Side chains at the interface of a nanobody and ribosomal protein S6

The target, 30S ribosomal protein S6 from Nitrososphaerota: MNIIFEVSTTNYDKDIEFVTNALEDLQKLCETENGFKFGKPVSRFGWTFFKLWITPNLHLKIDAEFSDMIKKAKGRKQNEKFTNFMSDFFASKECSVKLKITEED

The starting binder, a 118-residue nanobody: QGQLVESGGGLVQPGGSLRLSCADAGDTSRSLYMAWYRQAPGKERELVARILDSGRTRYADFVKGRFTISRDNAKSTLYLQMNSLKPEDTAMYYCARADLVPSGATYWGQGTRVTVSA

Predicted starting complex, target first:
Amino acid sequence: MNIIFEVSTTNYDKDIEFVTNALEDLQKLCETENGFKFGKPVSRFGWTFFKLWITPNLHLKIDAEFSDMIKKAKGRKQNEKFTNFMSDFFASKECSVKLKITEED
Amino acid sequence: QGQLVESGGGLVQPGGSLRLSCADAGDTSRSLYMAWYRQAPGKERELVARILDSGRTRYADFVKGRFTISRDNAKSTLYLQMNSLKPEDTAMYYCARADLVPSGATYWGQGTRVTVSA
Repeated sequence: MNIIFEVSTTNYDKDIEFVTNALEDLQKLCETENGFKFGKPVSRFGWTFFKLWITPNLHLKIDAEFSDMIKKAKGRKQNEKFTNFMSDFFASKECSVKLKITEED
Repeated sequence: QGQLVESGGGLVQPGGSLRLSCADAGDTSRSLYMAWYRQAPGKERELVARILDSGRTRYADFVKGRFTISRDNAKSTLYLQMNSLKPEDTAMYYCARADLVPSGATYWGQGTRVTVSA
């Protein structure tokens, strides 16, 4: 039940800092730790891509703390709603990376 | 206008109670949390209590069970019930709302003064 995002950015060095800080802030709001990790970045065509793993514990805490906001987020399916919530949260920390749920490594 | 307006402050004796209110005319559907902060003369503004979208609350250590934060969504109002007040609680009390959008804006009220003195 890990959530795996593919994160896309054109400025990896800056955005990896912002994503890390945003996730740490989110963990503080949810009163948890050790809820995420990153994969190696891969660059192509001016873009950098990396994986972001969200643990089941962090995912459940986010859903519990922000359930109403996630239900109202854009998207038809729960995974789309969760992805759009996370995108909005990163954007609230001045981090406008692109997120896409993936099951592939 | 997404303005926050606090009320309910005043002068009270030690051991007394006050209930602060914060009217919020803004759209709270994207609010991450609401909170009460306070600032005593010559001190930094400090968190008193916070309530998340879920209803989960957190209190500063100095509260020690004396205060209760709550929200009435039907009235769009945040409350702080303050019991067993001490002179150390004398401060300006501010309501705040932290929104998910636009870009994580935090909105503040103008404050309401609480004075605890014999």

The site was mostly helical. The target's Leu29, Phe66, Met69, Phe85 and Phe89 formed a hydrophobic patch, accompanied by the acidic Glu31, Glu65 and Asp88. The binder met this patch with Leu32 and Tyr33 from its first binding loop (CDR1), Leu52 from CDR2 and Leu100 from CDR3, while its Arg30, Arg56 and Arg58 paired with the acids. Numbering is sequential along each chain and follows no antibody scheme.

All structures and effects on binding here were computed, not measured. Each round was compared with the baseline, the best design up to that point.

In round 1, Arg56Lys in CDR2 made the binder less sticky toward the target, by prediction. Arg56 had formed salt bridges with the target's Glu31 and Glu65 and rested against the latter. Lysine kept the charge, yet the variant could not be placed reliably, suggesting that a positive charge alone was not enough.

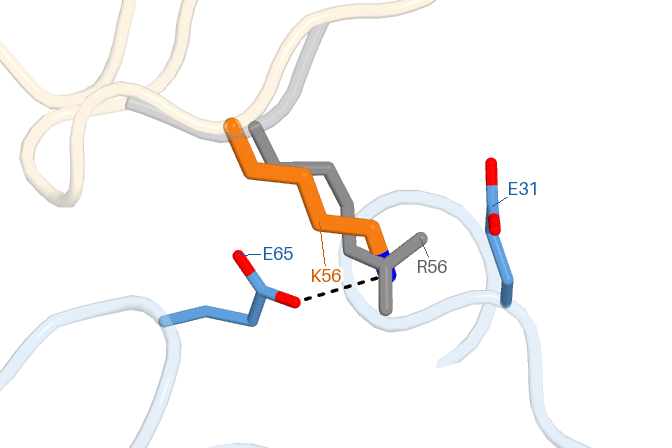
Arg56Lys near target Glu31 and Glu65, with the old side chain gray, the new one orange and target residues blue. In every panel, a dashed line is a polar contact in that particular model; a bond that most other predictions lack is treated as absent in the text.

Owing to Arg56Tyr in round 2, the modelled complex weakened. Tyrosine could form neither salt bridge, and no dependable arrangement emerged. Its bulky ring may have fitted poorly beside the two target glutamates.

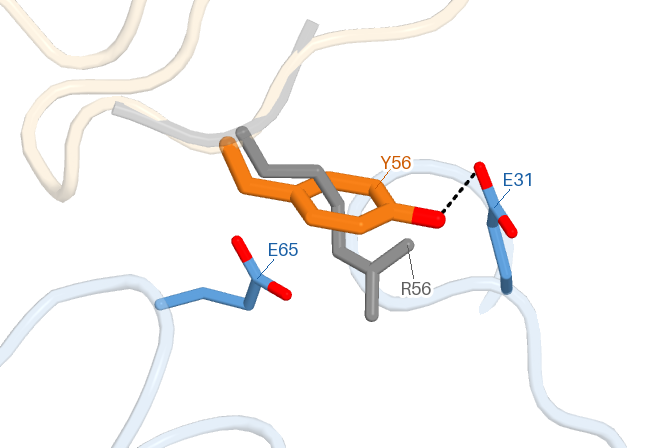
Arg56Tyr beside target Glu31 and Glu65.

Carrying Leu32Arg in round 3, the binder was impaired in predicted binding. This CDR1 leucine had nestled against the target's Phe66, Met69 and Phe89. The variant's position was uncertain, plausibly because burying a charge among nonpolar side chains is costly.

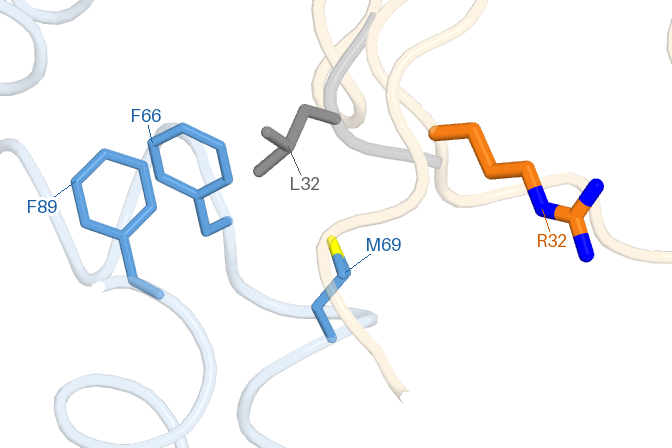
Leu32Arg with target Phe66, Met69 and Phe89.

In round 4, Arg30Lys/Gly104His was predicted to make the binder less sticky. Arg30 in CDR1 had formed a salt bridge with target Asp88, while Gly104 in CDR3 had only grazed target Ser92. The new contacts could not be established, nor the two effects separated.

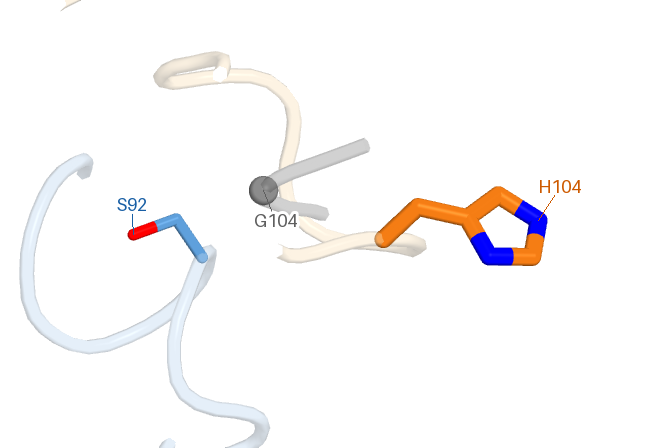
Gly104His next to target Ser92.

With Arg56Glu/Leu100Phe in round 5, the computed complex weakened, and its geometry became unclear. Glutamate may have repelled the two target acids that arginine had attracted. Phenylalanine may have crowded the space where leucine had met target Met69, Phe85, Asp88 and Phe89. Either mutation could have been responsible.

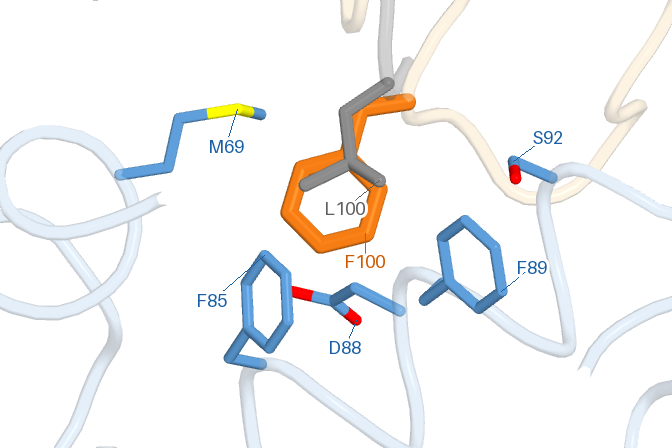
Leu100Phe among target Met69, Phe85, Asp88, Phe89 and Ser92.

Bearing Arg56Ser in round 6, the binder improved in predicted binding and became the baseline. Serine gave up both salt bridges but hydrogen-bonded to target Glu65, and the binder's Arg50 gained a hydrogen bond to the backbone of target Leu29. A small, neutral side chain perhaps let CDR2 settle in a way that the longer ones had not.

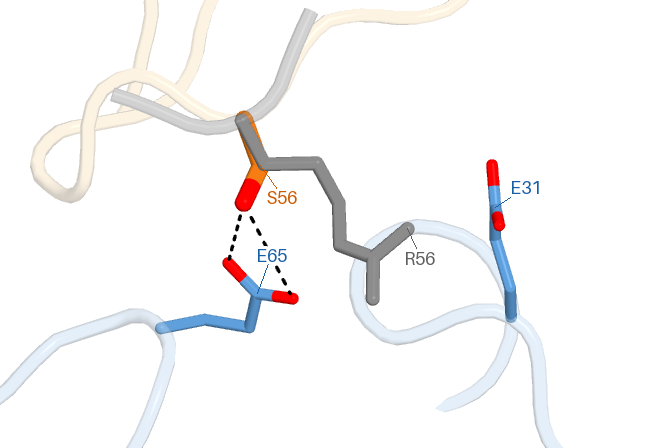
Arg56Ser beside target Glu31 and Glu65.

In round 7, Ser54Ile left the binder far less sticky in the prediction. Ser54 in CDR2 had lain against target Glu65, with a hydrogen bond between their backbones and another besides. Isoleucine gave no trustworthy placement, probably because it lacked the hydroxyl and added branched bulk at close quarters.

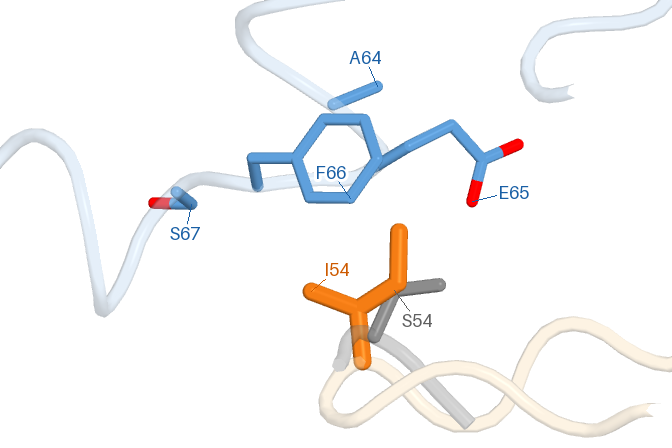
Ser54Ile, laid onto the earlier design's pose, with target Ala64, Glu65, Phe66 and Ser67.

Owing to Arg30Tyr/Leu32Ser in round 8, the modelled complex weakened greatly and had no well-defined arrangement. In this baseline, Arg30 only brushed target Met69 and Lys72, whereas Leu32 still pressed on target Phe66, Met69 and Phe89. Losing the leucine's nonpolar surface seemed the likelier cause, although neither mutation was tried alone.

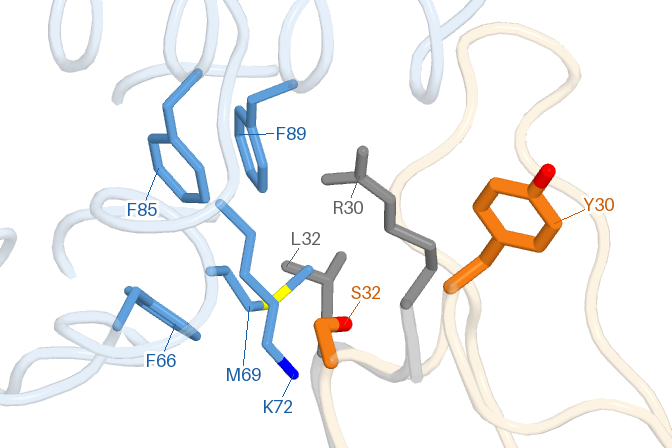
Arg30Tyr/Leu32Ser, laid onto the earlier design's pose, with target Phe66, Met69, Lys72, Phe85 and Phe89.

Carrying Tyr33His in round 9, the binder was expected to bind less well than the baseline. The CDR1 tyrosine had leaned on target Leu29. Histidine's smaller, more polar ring may have covered that leucine less effectively, though its contacts remained uncertain.

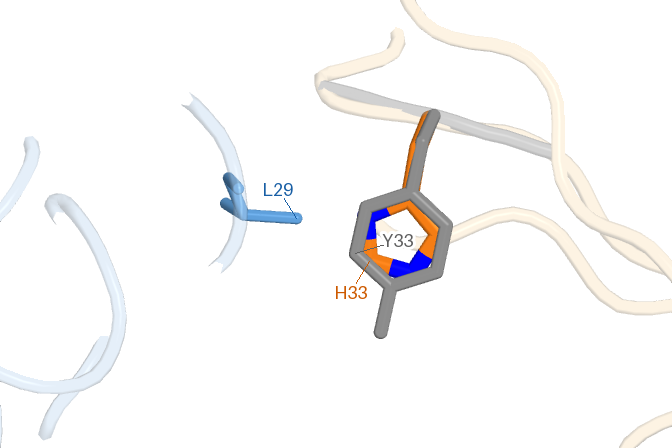
Tyr33His next to target Leu29.

In round 10, Leu32Tyr made the binder stickier by prediction, and it was kept alongside Ser56. Leucine had touched target Phe66, Met69 and Phe89. Tyrosine kept both phenylalanines, reached target Leu29 and hydrogen-bonded to target Lys93. The binder's Asp53 also gained contact with target Phe66 and hydrogen bonds to the backbones of target Asp68 and Met69. An aromatic ring with a polar tip apparently suited a hydrophobic patch bordered by lysine.

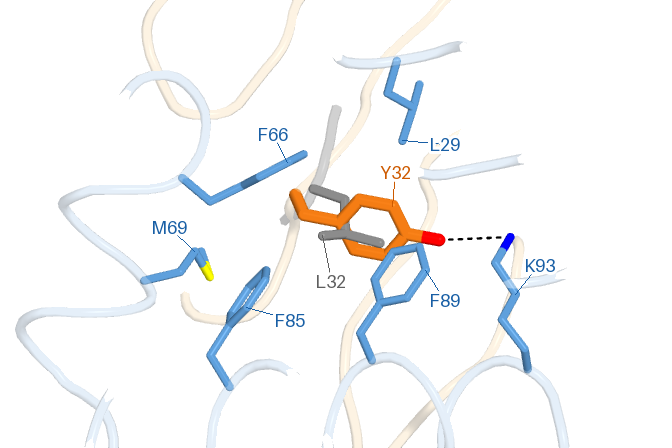
Leu32Tyr among target Leu29, Phe66, Met69, Phe85, Phe89 and Lys93.

With Tyr32Val in round 11, the computed complex weakened sharply, and the binder found no convincing position. Valine was presumably too short to span the target's Leu29, Phe66 and Phe89, and it had no hydroxyl for target Lys93. Reach seemed to matter as well as hydrophobicity.

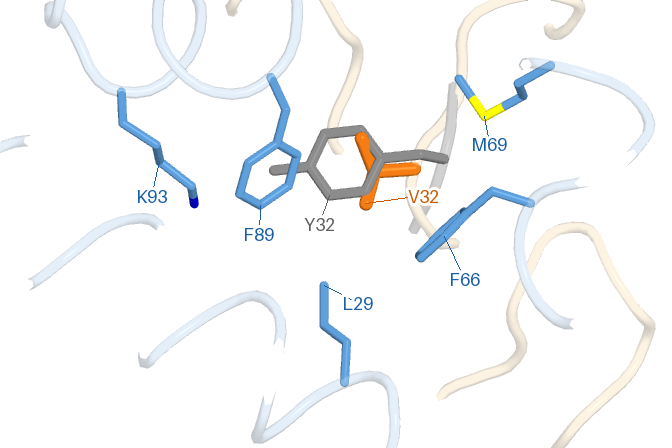
Tyr32Val with target Leu29, Phe66, Met69, Phe89 and Lys93.

Bearing Asp53Pro/Asp99Leu in round 12, the binder improved in predicted binding, and both mutations entered the baseline. In CDR2, Asp53 had touched target Phe66 and Met69 and bonded to the target backbone, but its charge lay near target Asp68. Proline kept only the Phe66 contact and removed that likely repulsion. In CDR3, position 99 scarcely met target Ser92 before or after.

Further along that loop, the binder's Val101 lost its contacts with target Asp88, Ala91 and Ser92, while its Ser103 and Gly104 gained backbone-to-backbone hydrogen bonds with target Ala91 and Ser92, respectively. Charge relief and loop rearrangement may both have helped, but neither mutation could be credited separately.

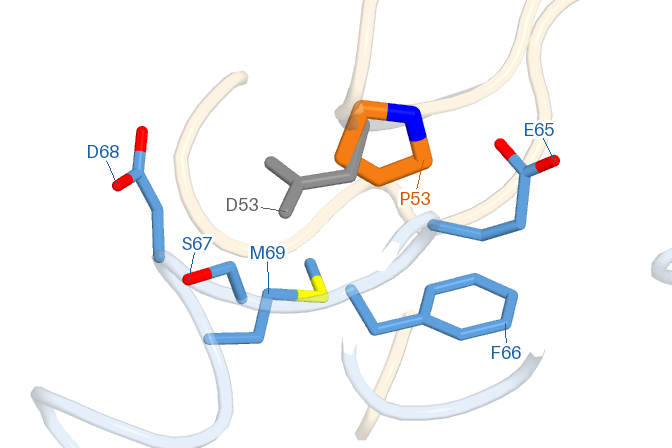
Asp53Pro beside target Glu65, Phe66, Ser67, Asp68 and Met69.

In round 13, Ser31Phe was predicted to make the binder much less sticky. Both side chains at this CDR1 position merely skimmed target Met69, so the local contacts did not explain the result. The effect appeared indirect: the binder's Tyr32 lost a contact it had by then made with target Met69, and its Ser103 and Gly104 lost their backbone bonds.

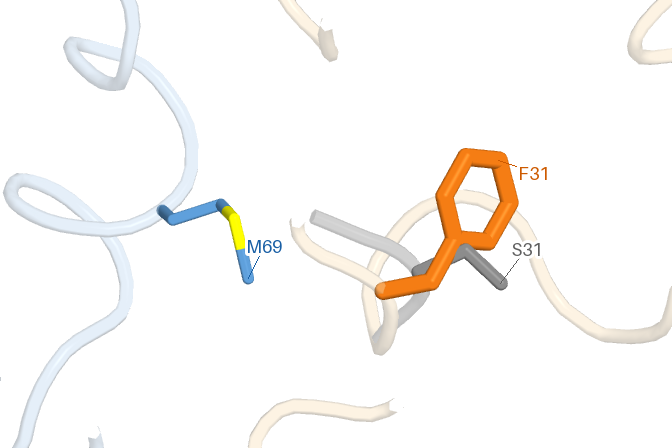
Ser31Phe next to target Met69.

Owing to Leu100Asp in round 14, the modelled complex weakened severely. Leucine had sat against target Met69, Phe85, Asp88 and Phe89, whereas aspartate held no lasting contact, probably disfavored by both the nonpolar surface and the neighboring acid. The binder's Tyr32 traded target Leu29 and Lys93 for Phe85 and the backbone of Phe89, and its Ser103 lost the bond to target Ala91.

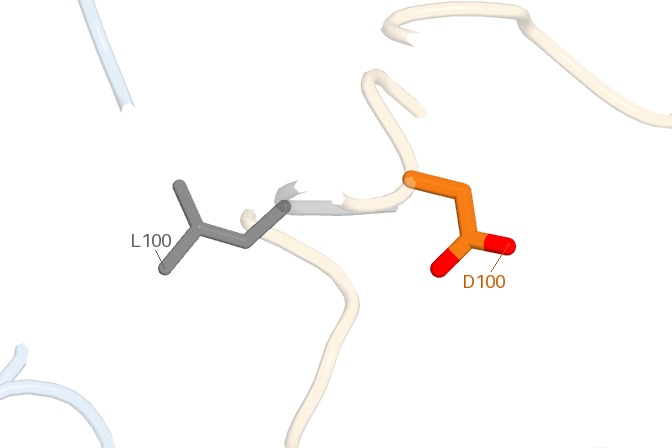
Leu100Asp, with the old binder laid onto the new pose and no target residue near enough to be drawn.

Carrying Ser31Thr/Ser54Thr in round 15, the binder was greatly impaired in predicted binding and could not be positioned with confidence. Ser31 had hardly touched target Met69, while Ser54 had fitted closely against target Glu65. Threonine's extra methyl group might have disturbed either position, despite the retained hydroxyl.

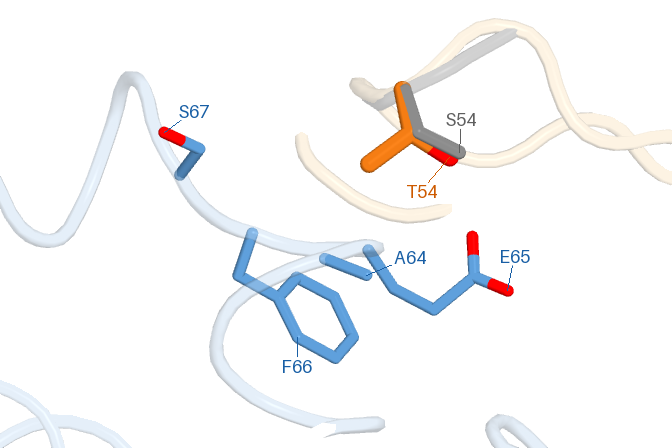
Ser54Thr, laid onto the earlier design's pose, with target Ala64, Glu65, Phe66 and Ser67.

In round 16, Ser56Asp rendered the binder far less sticky in the prediction, with no reliable placement. Serine had hydrogen-bonded to target Glu65. Aspartate was also short, but its negative charge probably repelled that same partner.

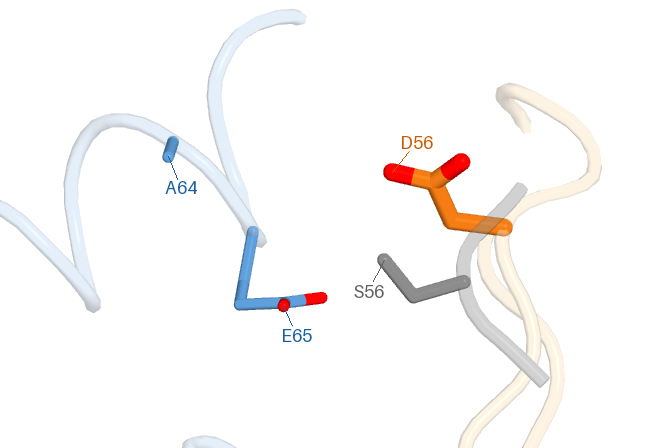
Ser56Asp beside target Ala64 and Glu65.

The best design overall came from round 12 and carried Leu32Tyr/Asp53Pro/Arg56Ser/Asp99Leu. Its predicted binding was far better than that of the start, and its interface was modelled with confidence.

Its sequence: QGQLVESGGGLVQPGGSLRLSCADAGDTSRSYYMAWYRQAPGKERELVARILPSGSTRYADFVKGRFTISRDNAKSTLYLQMNSLKPEDTAMYYCARALLVPSGATYWGQGTRVTVSA

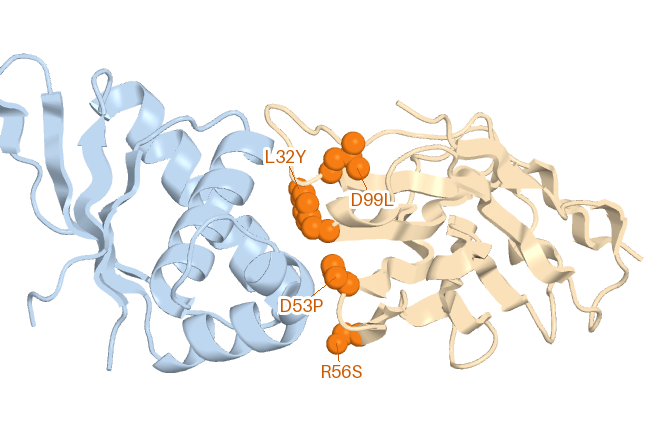
The whole final complex, with the target pale blue, the binder pale orange and the side chains that differ from the start as orange spheres.

Against this target, the predictions favored covering the hydrophobic patch with the binder's Tyr32, Tyr33 and Leu100, supported by Leu52 and Pro53. Position 32 did best with an aromatic ring whose hydroxyl could reach target Lys93. Beside target Glu65, they favored small, neutral hydrogen-bonding side chains, namely serines at binder positions 54 and 56. The binder's Arg50 and Arg58, never varied, paired with target Glu31, while the backbone of its Ser103 and Gly104 held target Ala91 and Ser92. The predictions argued against arginine or a short side chain at binder position 32, histidine at 33, added bulk at 31 or 54, a long side chain at 56, and negative charge at 56 or 100.